Substitutions in a minibinder against a ParE-like toxin

The target is the ParE-like toxin of a type II ParDE toxin-antitoxin system from Lacibacter.

Target sequence: MAFKLIVRSDVWTDVESAVDWYDHEVSGLGQRFFHSFEESAKKIVQNPYHYSFITKNVRRCPIKRFPYSILYITEESNIFILAVINRRRSNAYIRKRVK

Starting binder sequence: NDLYAVIPINAAQKPLARRIAELAKKIARGDPVSAAERQAVVDNLRALGKGEDEYRAMKAAVSDYEGGKISLEQLKAQARKIFVFAKRLDFENQ

Modelled complex:
Amino acid sequence: MAFKLIVRSDVWTDVESAVDWYDHEVSGLGQRFFHSFEESAKKIVQNPYHYSFITKNVRRCPIKRFPYSILYITEESNIFILAVINRRRSNAYIRKRVK
Amino acid sequence: NDLYAVIPINAAQKPLARRIAELAKKIARGDPVSAAERQAVVDNLRALGKGEDEYRAMKAAVSDYEGGKISLEQLKAQARKIFVFAKRLDFENQ
């Protein structure tokens, strides 16, 4: 069964902010962050149920090599990416971002 | 309000998005680029026909940088935004 990947609009703001932040740390590192985000999203599509729940129906997939995670849900044959967040974010912040 | 808005691009626009991403990546990294390469980002954004705000912002940044009004770091910051925009288009239209 092929899953459709759907990205919530404010996730692109999350990604842009992380890219910007890492590029200030090391020139070119932001592009590496983006690549790792892409690879992690691909892994979610390949195995949507692999990753554990962090709250209710929301799963967390780590972004390889960076202290960020993709937060997503599955509904029928859809994957909804809800947030890309730093692992240090509080549970309250996470609940706000995912409703 | 567009929680799951996708910016659609067609088969002819996909190469433009990839070219924009490649050129924006070079600028954002601080790689040596010619004035022609900086203008190519702007020209490809115009030809793409998507992302009017992104086009206007990058056009202004290239012009201001070449006119000495903004720093290389300010140009790189704008190029990072363009890189993410172009990669988003590619990502969402697979």

All structures and binding outcomes here are predictions from modelled interfaces, not measurements.

What does V84F, in the binder's fourth helix, do to the starting design, our first baseline?

Prediction: Binding is much weaker. Valine rests against target E16 and V19, whereas phenylalanine reaches W12, V15, E16 and F34. Meanwhile, binder R29 loses target S27 and G28, and binder R80 stops packing against D20. The ring may find room at its neighbours' expense. The baseline stays.

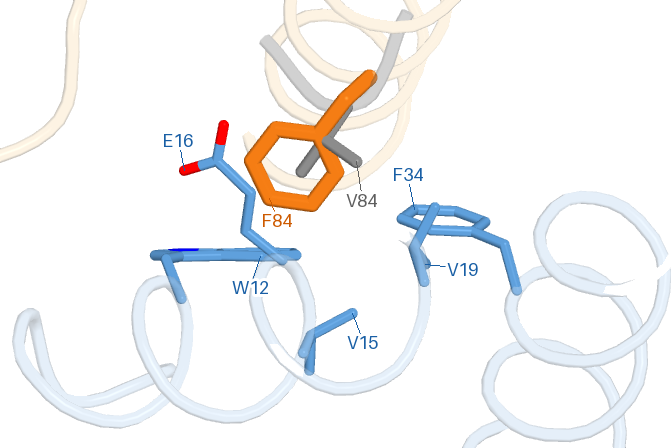
V84F beside target W12, V15, E16, V19 and F34, with the old side chain gray, the new one orange and target residues blue. Each close-up shows one of several predicted models, with close polar atoms joined by dashes; a bond that most other predictions lack is treated as absent in the text.

What happens with Y4A, K87A and F91Y together?

Prediction: They are expected to hurt badly, leaving no reliable bound structure. In the baseline, loop residue Y4 lies against target I6, V7, R8 and F80. In helix 4, K87 forms a salt bridge with target E38, and F91 nestles among L5, V7, W12, F37, E38 and A41. With all these disturbed at once, no single substitution can be blamed.

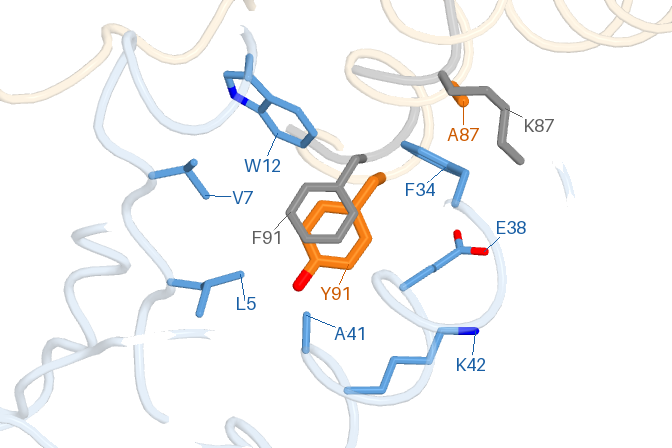
F91Y and K87A near target L5, V7, W12, F34, E38 and A41.

How does R88M, also in helix 4, fare?

Prediction: Affinity is expected to fall sharply. Arginine lies against target W12, and with methionine the complex cannot be modelled confidently. A positive charge beside the aromatic ring may matter, though there is no trustworthy new structure to confirm it.

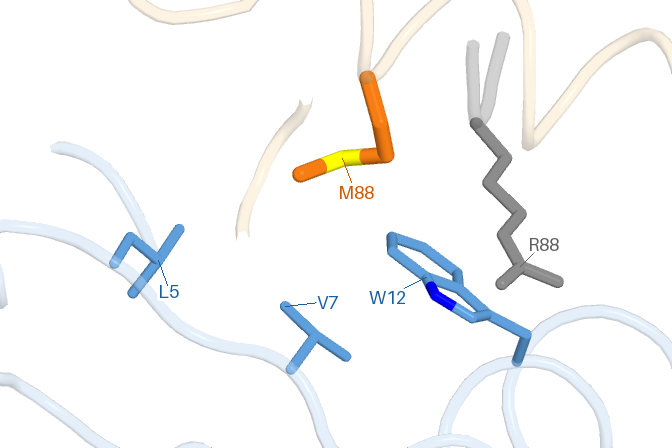
R88M near target L5, V7 and W12.

What comes of combining L3E, F83W and V84F?

Prediction: Binding is stronger. In the binder's opening loop, E3 keeps leucine's contact with target R8 and its backbone hydrogen bonds to S9. W83 retains target Q31 and F34 and adds V19, which position 84 gives up as F84 reaches W12, V15, E16 and F34. Binder R29 and R80 lose the same contacts as with V84F alone.

Perhaps tryptophan compensates by covering V19, or glutamate suits the positive R8, but this variant cannot separate the two. All three substitutions enter the baseline.

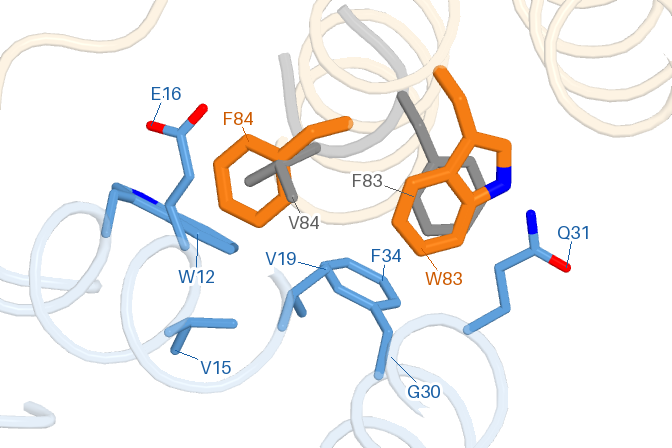
V84F and F83W with target W12, V15, E16, V19, Q31 and F34.

How does the new baseline respond to D2E, F84Y and F91M?

Prediction: A large loss of affinity is expected, and no dependable pose emerges. Loop residue D2 originally makes a backbone hydrogen bond to target S9, while F84 and F91 cover largely nonpolar surfaces. Adding a hydroxyl to one ring and replacing the other with a flexible chain could spoil that fit, but the individual effects are unknown.

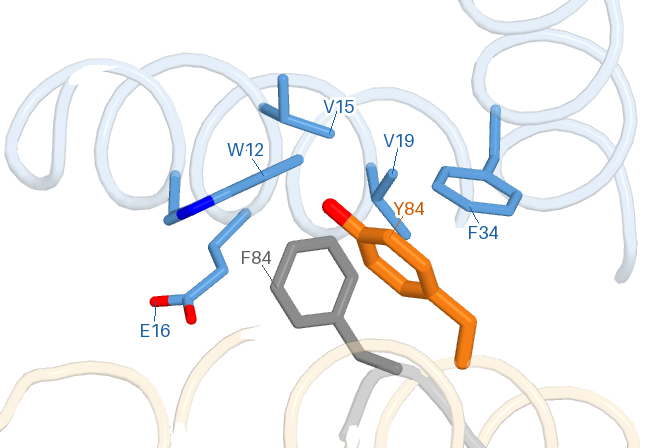
F84Y near target W12, V15, E16, V19 and F34.

What is the effect of Y4R?

Prediction: It is expected to reduce affinity. Tyrosine spans target I6, V7, R8 and F80, but arginine touches only R8 and S9. Binder D2 and E3 also lose their backbone hydrogen bonds to S9. The ring probably anchors the loop against the target's strands.

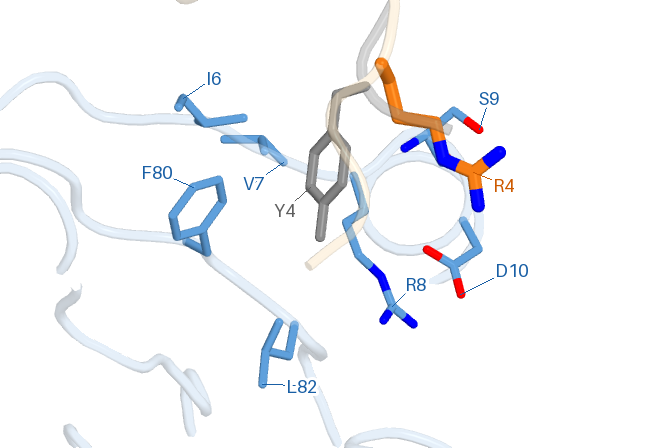
Y4R with target I6, V7, R8, S9 and F80.

And what of E3G, next door?

Prediction: Binding is weaker. Glycine preserves the backbone hydrogen bonds to target S9 but loses the packing against R8 that both leucine and glutamate provide. Having a side chain here seems useful, perhaps also because it limits the loop's flexibility.

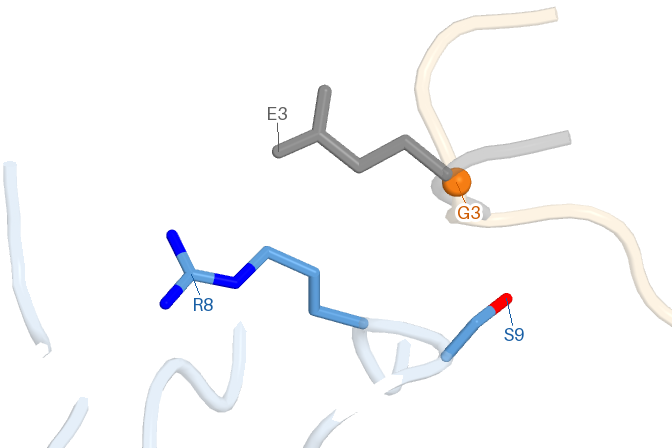
E3G beside target R8 and S9.

How do A5S, R88H and E92L work together?

Prediction: The combination is expected to hurt greatly. Loop residue A5 only grazes target S9, whereas serine hydrogen-bonds with V7, S9 and W12. H88 still meets W12, but L92, at the end of helix 4, loses glutamate's hydrogen bond and packing there. Binder E3 also leaves target R8, and binder R80 loses its salt bridge to D20. The new loop bonds apparently cannot offset these losses.

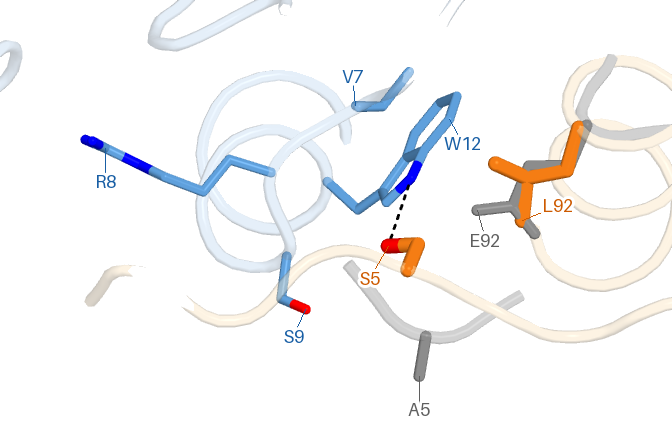
A5S and E92L with target V7, R8, S9 and W12.

What does F84A do?

Prediction: Binding is far weaker. Phenylalanine fills the space among target W12, V15, E16 and F34, while alanine merely brushes E16. In this baseline, the ring appears to supply important nonpolar packing.

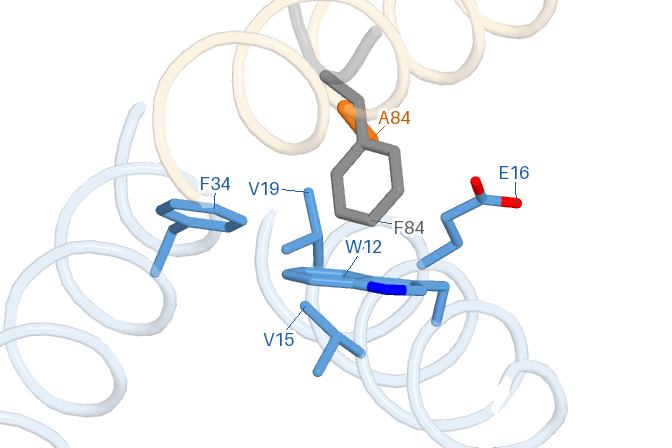
F84A with target W12, V15, E16, V19 and F34.

How does the binder take K87W?

Prediction: Affinity is expected to drop steeply, with no convincing placement on the target. Lysine lays its hydrocarbon chain against target F34 and pairs its charge with E38. Tryptophan cannot make that salt bridge and may be too bulky.

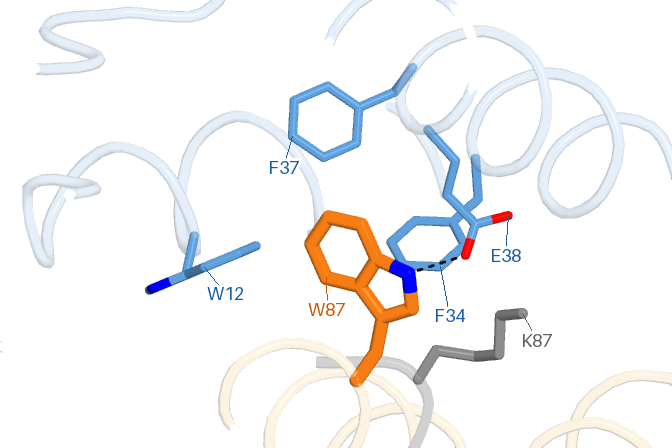
K87W near target W12, F34, F37 and E38.

What follows from F84W?

Prediction: This is expected to hurt a great deal. Tryptophan keeps target V15, E16 and F34 but trades W12 for V19. Elsewhere, binder E3 loses a hydrogen bond to S9, Y4 loses V7, and K25 loses Q31. Taken with F84A, this suggests a site whose size suits phenylalanine in this baseline.

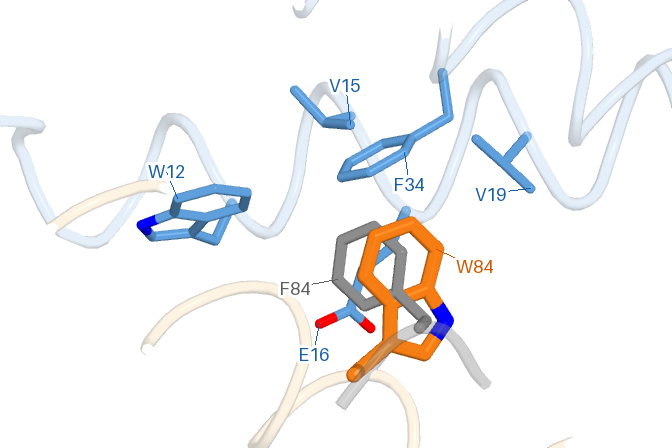
F84W with target W12, V15, E16, V19 and F34.

What about K87R?

Prediction: Binding is essentially unchanged. Like lysine, arginine packs against target F34 and forms a salt bridge with E38, so either long, positive side chain seems to serve. The baseline keeps lysine.

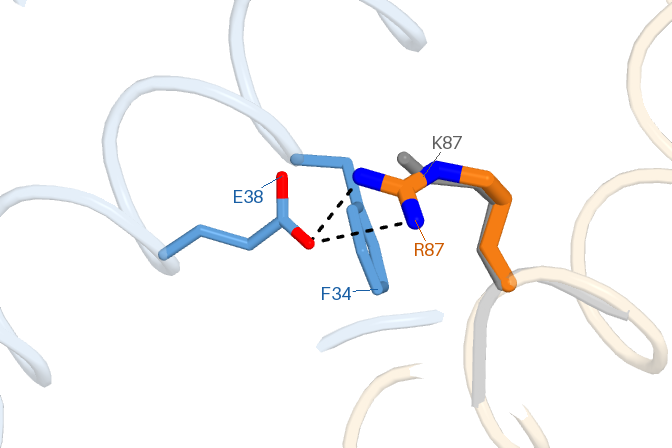
K87R beside target F34 and E38.

What results from K25H and R29L, in helix 1, along with F91Y?

Prediction: Binding is considerably weaker. H25 maintains lysine's contact with target Q31, and position 29 is peripheral before and after. Y91 retains target L5, W12 and E38 but loses V7, F37 and A41. The bond from binder D2 to S9 and the salt bridge from K87 to E38 also disappear. The hydroxyl may fit the nonpolar pocket poorly, although its effect is not isolated.

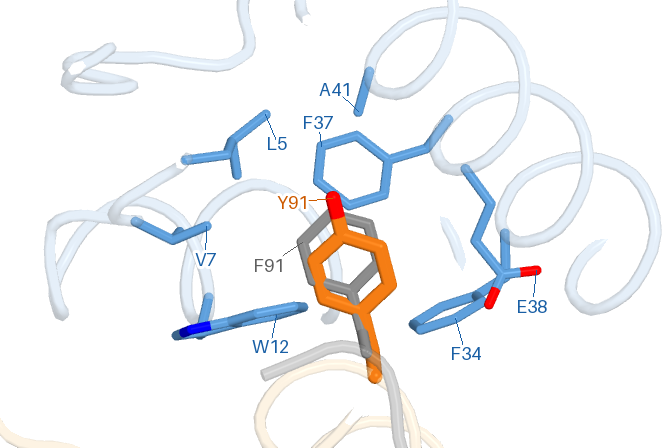
F91Y with target L5, V7, W12, F37, E38 and A41.

How do K25E, R80Y and R88S compare with the baseline?

Prediction: They are expected to reduce affinity substantially. E25 still touches target Q31, and S88 still touches W12. In helix 4, Y80 packs against target V19 and D23 and hydrogen-bonds to the V19 backbone, but arginine's salt bridges to D20 and D23 are gone. Binder D2 also loses S9, and F84 loses W12. The missing charge pairs are one plausible contributor.

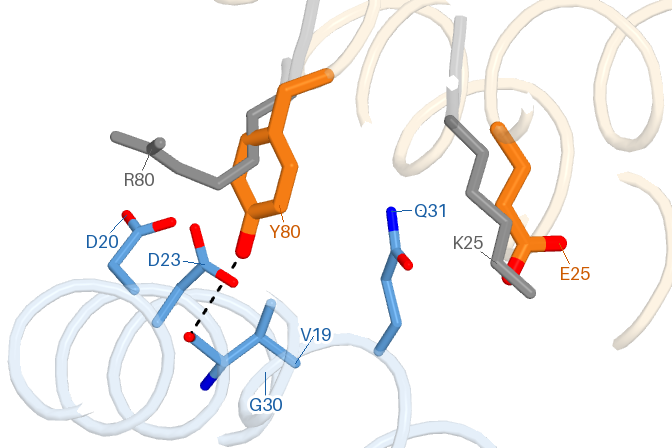
R80Y and K25E with target V19, D20, D23 and Q31.

What happens with K25V, R80Q and R88E?

Prediction: Binding is very much weaker, and the model settles on no credible complex. The replaced residues contact target Q31, the D20 and D23 pair, and W12, respectively. Removing their positive charges and adding a negative one probably suits this acidic face poorly.

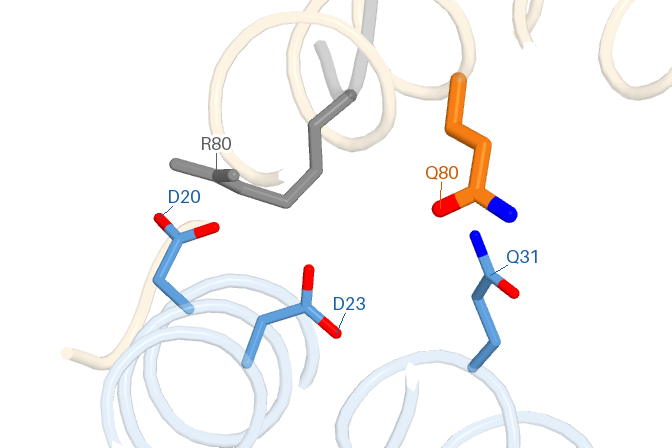
R80Q near target D20, D23 and Q31, with the variant laid onto the earlier design's pose.

What does K25G do?

Prediction: It is expected to enhance affinity. Lysine's packing against target Q31 gives way to a hydrogen bond from the glycine backbone. Binder R29 gains hydrogen bonds to target S27 and Q31, and binder R80 gains contact with V19. Removing the side chain may let helix 1 settle closer. K25G joins the baseline.

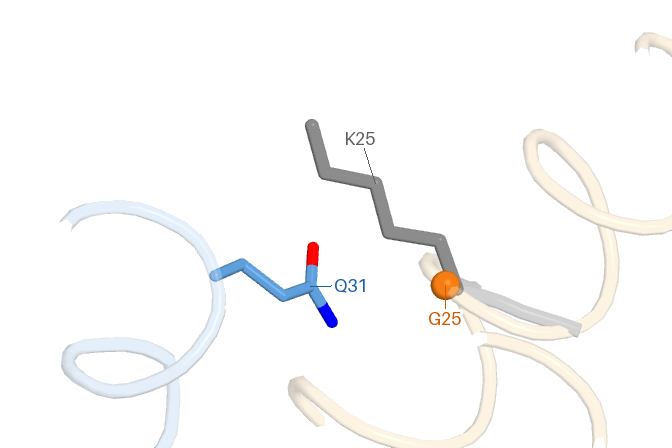
K25G beside target Q31.

How does this baseline fare with A28N, R88Y and F91I?

Prediction: Affinity is expected to be far lower. The binder adopts a different pose, with position 28 in helix 1 still barely involved. Y88 leaves target W12 for L5, E38, K42 and V45, while I91 holds none of phenylalanine's contacts. Vacating that pocket may drive the shift, but the substitutions are not tested separately.

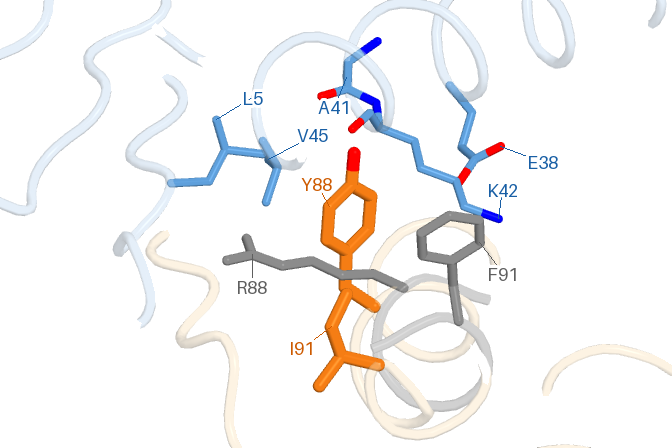
F91I and R88Y near target L5, E38, A41, K42 and V45, with the old binder laid onto the new pose.

What is the outcome of R80P?

Prediction: Binding is weaker. Arginine packs against target V19 and D23 and forms salt bridges with D20 and D23, whereas proline scarcely reaches D23. Binder R29 loses its bond to S27, and W83 loses V19. Both the lost charge and proline's tendency to distort helices could contribute. The baseline stays.

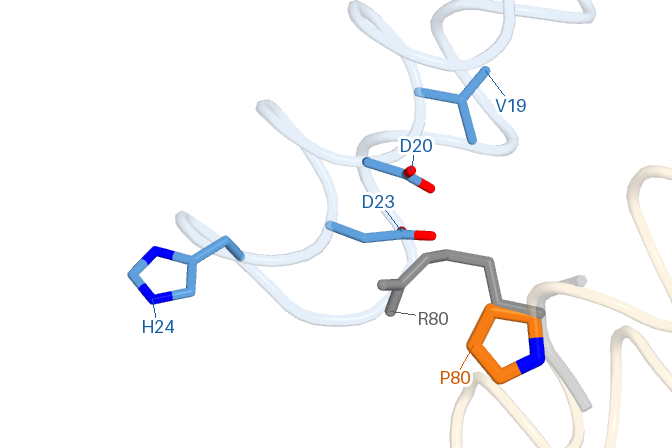
R80P with target V19, D20, D23 and H24.

The best design overall carries L3E, K25G, F83W and V84F. Its interface is modelled with confidence, and its predicted binding is much stronger than the starting design's.

Final binder sequence: NDEYAVIPINAAQKPLARRIAELAGKIARGDPVSAAERQAVVDNLRALGKGEDEYRAMKAAVSDYEGGKISLEQLKAQARKIWFFAKRLDFENQ

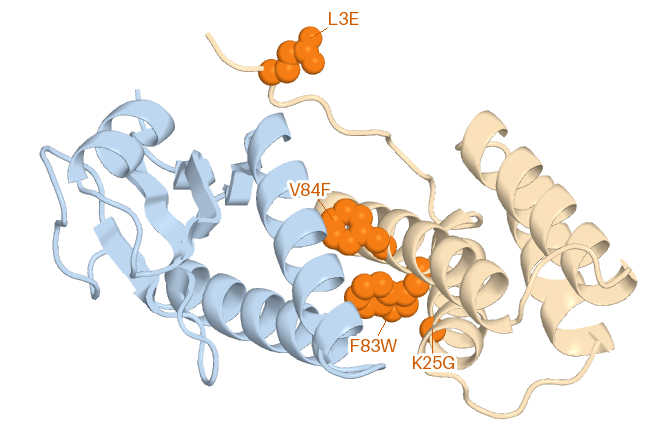
The final complex, with the target pale blue, the binder pale orange and side chains that differ from the start as orange spheres.

For this target, the predictions favor an aromatic core on binder helix 4. F91 occupies the pocket around target L5, V7, W12, F37 and A41, though it is only ever changed alongside other positions. F84 covers target W12, V15 and F34, and is favored in the company of W83 and E3.

Around that core, they favor positive side chains: binder R80 facing target D20 and D23, lysine or arginine at 87 facing E38, and R88 against W12, where E92 also hydrogen-bonds. The binder's loop does best with Y4 against the target's strands and a side chain at 3, whose backbone pairs with target S9. In helix 1, glycine at 25 is favored, with R29 bonding to target S27 and Q31.

The predictions argue against alanine or tryptophan at binder position 84, V84F by itself in the starting design, tryptophan at 87, methionine at 88, proline at 80, arginine at 4 and glycine at 3. They also advise caution over any substitution that gains local contacts while loosening the rest of the interface.